Target, the exodeoxyribonuclease V alpha subunit from Pseudomonadota (possibly a single domain): MKTSSNLPHNTDHPQEKLQGSVERVTFHSESSGFCVLRVKVKGQRELITVIGSAASATAGEYIDCLGFWVNDRQHGQQFKTVSIKIVPPTTAKAV

Starting binder, a nanobody: EVQLVESGGGLVQAGGSLRLSCVASGITIESSLLAWYRQPPGNERDWVATIWESFIDYADSVKGRFTVSRDNAKNTLYLQMNSLEPEDTATYYCWDAFSDIWGQGTLVTVSS

The site lay mostly on the target's strands, where F27, F34, V36 and I51 offered nonpolar surface among the charged R24, R38, D72 and K80. Loops contributed S31, S32 and Q74. Residues are numbered sequentially along each chain, without an antibody numbering scheme.

All structures and binding effects here were computed, not measured. Each mutant was compared with its template, the best design up to that point.

## Mutant 1

In CDR2, W52→Y + F55→Y made the binder far superior to the starting design in predicted binding. The start had no reliable pose. Now binder Y52 lay against target F34 and I51 and hydrogen-bonded to K80, while binder Y55 met target F34 and hydrogen-bonded to S32. Tyrosine's ring and hydroxyl plausibly suited this nonpolar patch with polar edges. The mutant became the template.

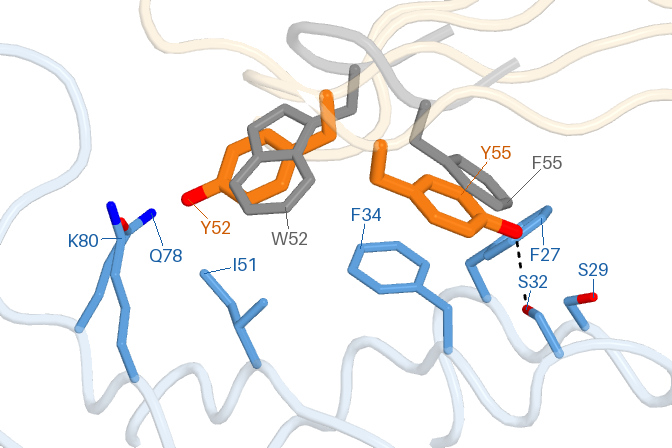
W52→Y + F55→Y near target F34, I51, K80 and S32, with old side chains gray, new ones orange and target residues blue. The close-ups each come from a single predicted structure, whose polar contacts are dashed; the discussion ignores those that don't recur across predictions.

## Mutant 2

The L33→M + F98→E mutant was predicted to bind far more weakly than the template. Binder L33, in CDR1, had touched target F34, and binder F98, in CDR3, had nestled among target V36, T49, I51, H75 and Q78. No dependable pose remained. Placing a charge in that partly nonpolar seat was probably costly, although methionine may have contributed.

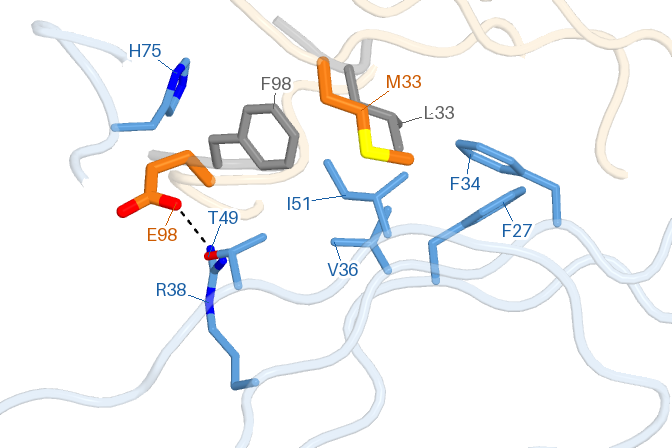
L33→M + F98→E beside target F34, V36 and I51.

## Mutant 3

For predicted binding, I27→F + F98→A was very harmful. Binder I27, in CDR1, had rested on target Q74, but the mutant could not be placed with confidence. Alanine's methyl group could hardly fill the space left by the F98 ring, and extra bulk at position 27 may have added to the loss.

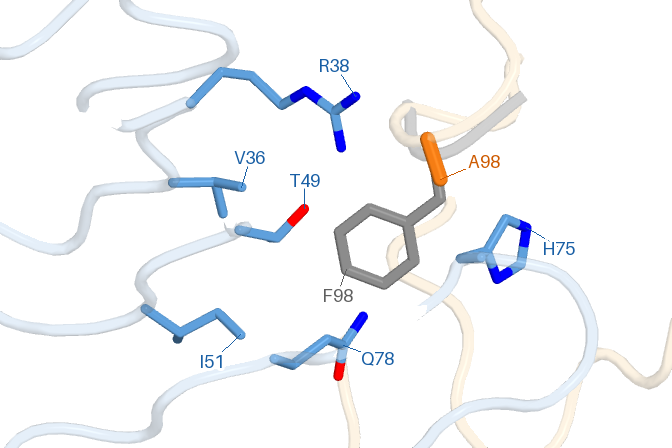
F98→A among target V36, T49, I51 and H75.

## Mutant 4

With I27→G + D57→E, the model indicated enhanced binding. Glycine gave up most of the contact with target Q74. In CDR2, binder E57 kept aspartate's hydrogen bonds to target S29 and S31 and also reached S32. Binder Y55 lost its own bond to that serine but settled against target F27. The longer acid may have fitted the serine cluster better, or glycine may have relaxed CDR1. Both mutations were carried forward.

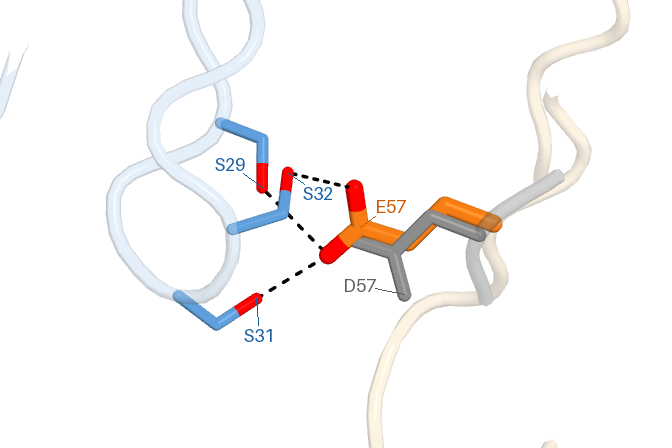
D57→E facing target S29, S31 and S32.

## Mutant 5

E57→L + A97→D lowered the predicted affinity. Binder L57 lay on target F27 but could not hydrogen-bond to the serines. In CDR3, D97 kept alanine's backbone bond to target R38 and added a salt bridge to it, a hydrogen bond to T26 and contact with V36. Binder F98 lost its backbone bond to R38, and other contacts shifted. The gains apparently did not repay the losses, so the template stayed.

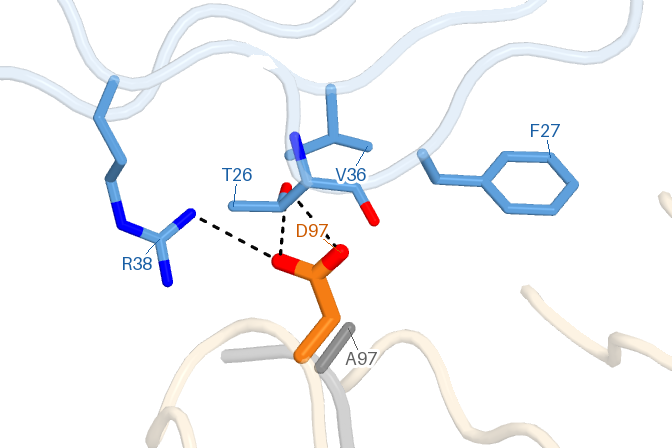
A97→D near target T26, V36 and R38.

## Mutant 6

T28→S + S32→H, both in CDR1, gave a severely impaired binder in the model. Where serine had only grazed target H75, binder H32 pressed against it and formed a hydrogen bond. However, position 28 lost its backbone bond to target Q74. Binder S31, Y52 and F98 also lost their contacts with target D72, K80 and H75, respectively, suggesting that a local gain had unsettled the wider interface.

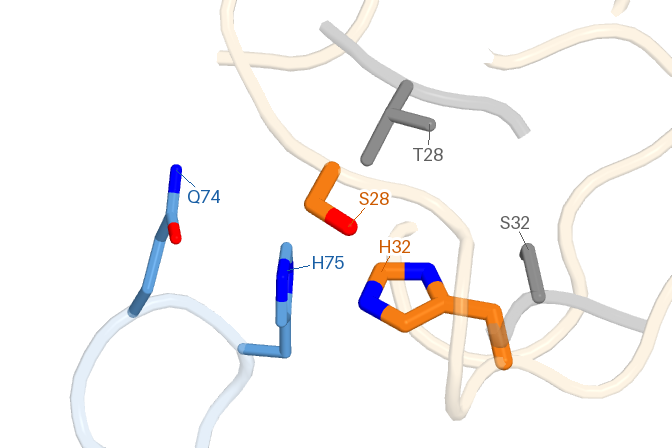
T28→S + S32→H beside target Q74 and H75.

## Mutant 7

L33→F + D100→E made the binder superior to the template in predicted binding. Leucine had reached only target F34, whereas binder F33 spanned F27, F34 and V36, although binder Y55 left target F27. In CDR3, D100 had just brushed target R24, but the longer E100 formed salt bridges with R24 and R38 and lay against T26. Broader nonpolar packing and better charge pairing could each have helped. This became the template.

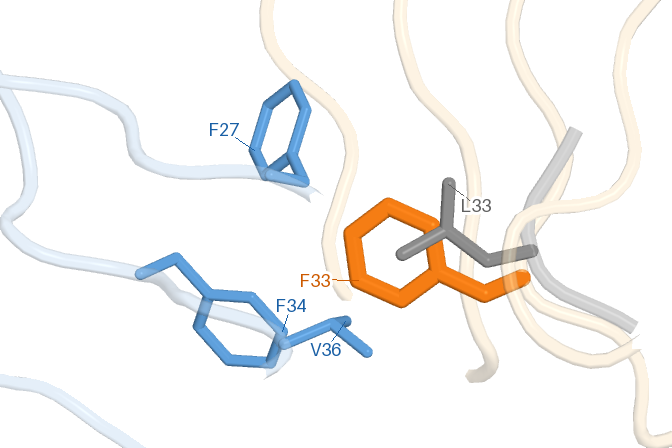
L33→F against target F27, F34 and V36.

## Mutant 8

The E53→S + F98→W mutant was expected to bind much more weakly. In CDR2, serine gave up the salt bridge from binder E53 to target K80 and found no lasting partner. Binder W98 retained phenylalanine's contacts, including the backbone bond to target R38. The lost charge pair was therefore the more visible cause, though strain from the larger ring could not be excluded.

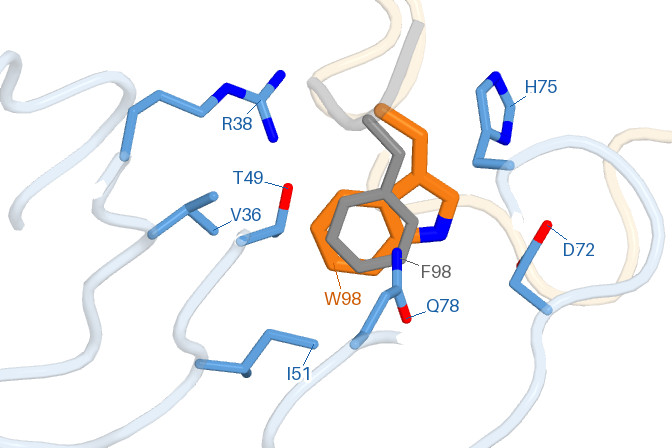
F98→W among target V36, R38, I51 and H75.

## Mutant 9

S32→N + Y55→Q was highly detrimental to modelled binding. Binder N32 gained a hydrogen bond to target Q74, which serine had scarcely reached, and binder Q55 still touched target F34. These contacts did not explain the loss. Possibly a flexible amide covered F34 less well than a ring, or CDR1 needed a small residue at position 32.

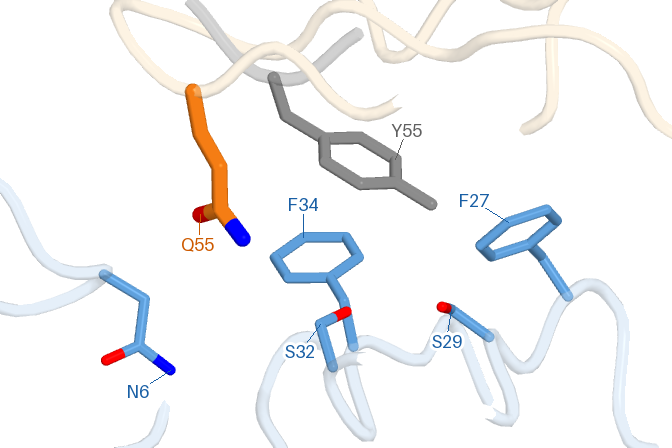
Y55→Q near target F27, S32 and F34.

## Mutant 10

Y52→R + D96→L brought a large predicted impairment, and no reliable pose was found. Binder D96, in CDR3, had made only glancing contact with target H75. Arginine removed the ring that had covered target F34 and I51 and replaced the hydrogen-bond partner of K80 with a like charge, making it the likelier culprit.

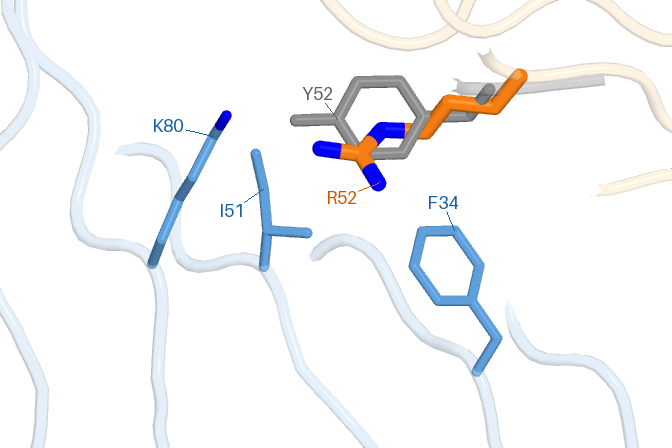
Y52→R beside target F34, I51 and K80.

## Mutant 11

For T50→D + Y52→Q, the computed affinity fell sharply and the pose became uncertain. Binder T50, in CDR2, had rested on target F27, an unpromising neighbor for a carboxylate. Glutamine could in principle still hydrogen-bond to target K80, but it lacked tyrosine's flat face for F34 and I51. Either change could have been responsible.

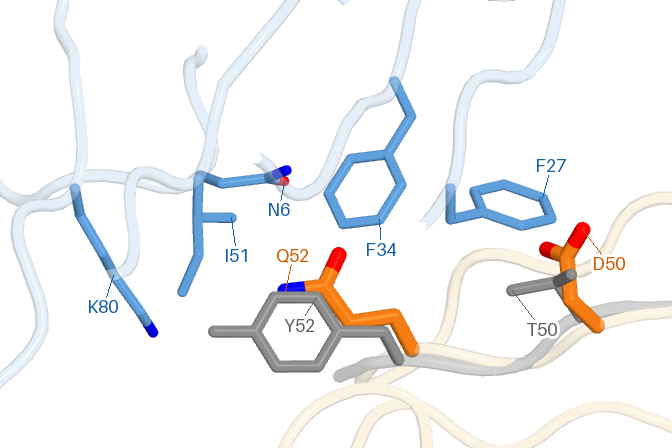
T50→D + Y52→Q near target F27, F34, I51 and K80.

## Mutant 12

G27→R + F33→Y yielded a greatly impaired binder by prediction, with no trustworthy pose. Tyrosine added a hydroxyl where binder F33 had met the nonpolar target F27, F34 and V36, and burying it without a partner would be costly. Arginine might also have crowded CDR1 near target Q74, which glycine had only skimmed.

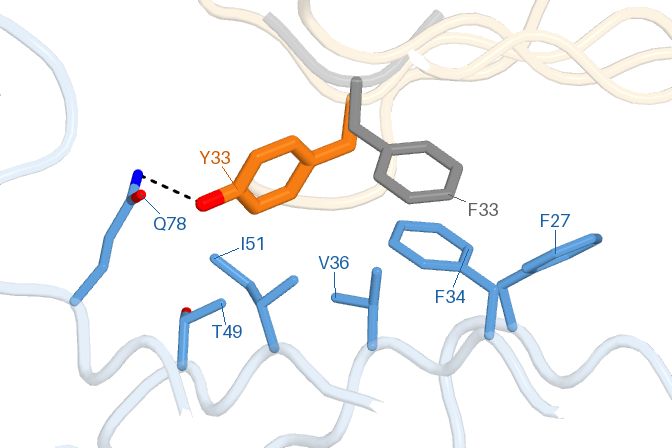
F33→Y facing target F27, F34 and V36.

## Mutant 13

F33→W + A97→Y left the binder far inferior to the template in predicted binding. Both mutations added bulk, one against target F27, F34 and V36, the other where the backbone of binder A97 had bonded to target R38. The model could not settle on a pose, perhaps because the larger rings kept the surfaces apart.

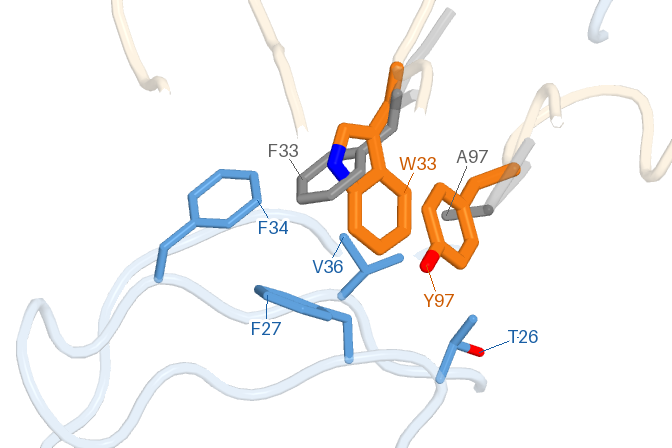
F33→W + A97→Y near target T26, F27, F34 and V36.

## Mutant 14

The Y52→V + F98→L mutant was computed to bind far less tightly. Binder V52 kept target F34 but lost I51 and K80. Binder L98 kept target V36, I51 and H75 but lost T49, Q78 and the backbone bond to R38. Contacts from binder Y55, W95 and A97 also disappeared. Hydrophobicity alone seemed insufficient without the reach of the rings.

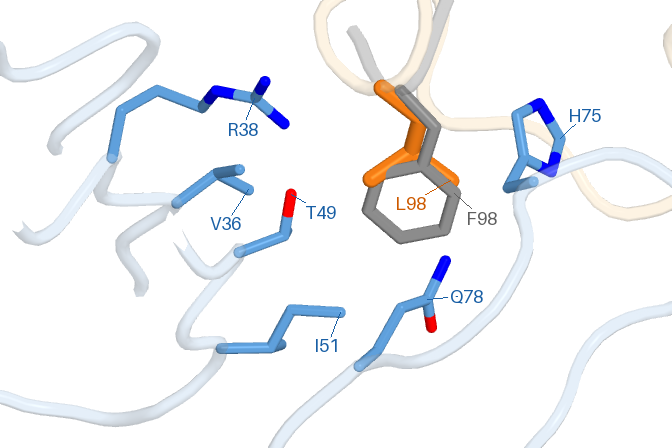
F98→L among target V36, T49, I51 and Q78.

## Mutant 15

G27→T + E57→Y was very damaging to predicted binding and left no convincing pose. Binder E57 had hydrogen-bonded to target S29 and S32, a role that bulky tyrosine might fill poorly. Threonine may have constrained CDR1, although an earlier template had accommodated isoleucine there.

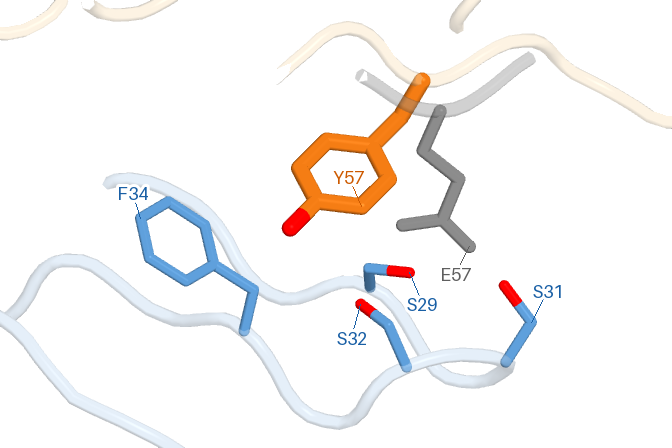
E57→Y beside target S29, S31 and S32.

## Mutant 16

S31→T + S99→I produced an enhancement in predicted binding. In CDR1, binder T31 kept serine's hydrogen bond to target D72, while I99 in CDR3, like the serine before it, hardly met target H75. The contacts changed elsewhere. Binder W95 left target F27, A97 and F98 lost their backbone bonds to target R38, and W95 and A97 gained hydrogen bonds to target T26. The β-branched side chains may have reshaped the loops, but their own contacts did not explain the gain. Both were kept.

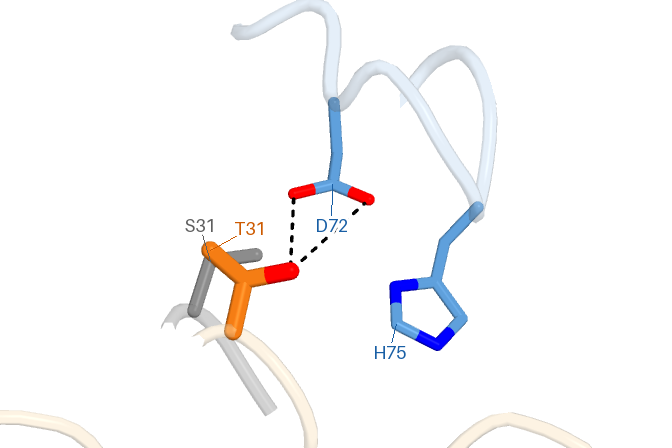
S31→T near target D72 and H75.

## The resulting design

Mutant 16 was the best overall, with a confidently modelled interface and far better predicted binding than the start. It carried I27→G + S31→T + L33→F + W52→Y + F55→Y + D57→E + S99→I + D100→E.

Final sequence: EVQLVESGGGLVQAGGSLRLSCVASGGTIETSFLAWYRQPPGNERDWVATIYESYIEYADSVKGRFTVSRDNAKNTLYLQMNSLEPEDTATYYCWDAFIEIWGQGTLVTVSS

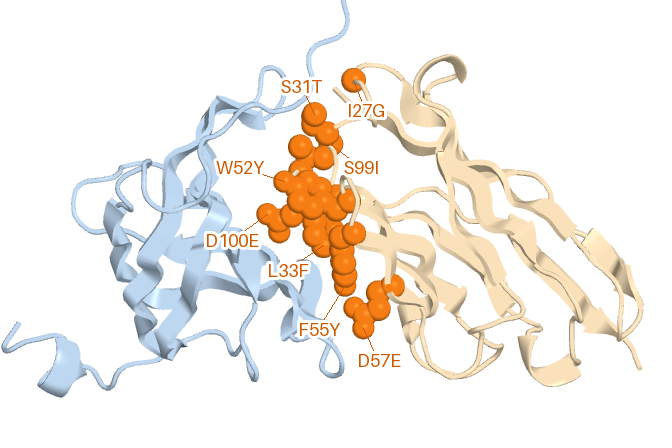
The final complex, with the target pale blue, the binder pale orange and side chains that differ from the start as orange spheres.

## What the target wants

Because mutations came in pairs, the preferences at single positions remained inferences. The predictions favored an aromatic center: binder F33 on target F27, F34 and V36; Y52 and Y55 on target F34, with Y52 also reaching I51 and K80; and F98 among target V36, T49, I51, H75 and Q78. Binder W47 and T50 covered target F27, while W95 and A97 held target T26.

Around this center, they favored glutamates long enough to reach their partners: binder E53 for target K80, E57 for the serines, and E100 for R24 and R38. In CDR1, binder T28 and T31 supplied hydrogen bonds to target Q74 and D72.

The predictions argued against replacing Y52, Y55 or F98, enlarging F33, removing the acids at binder positions 53 and 57, or adding bulk to binder G27, S32 or A97. A new hydrogen bond or salt bridge did not ensure better predicted binding when established contacts were lost with it.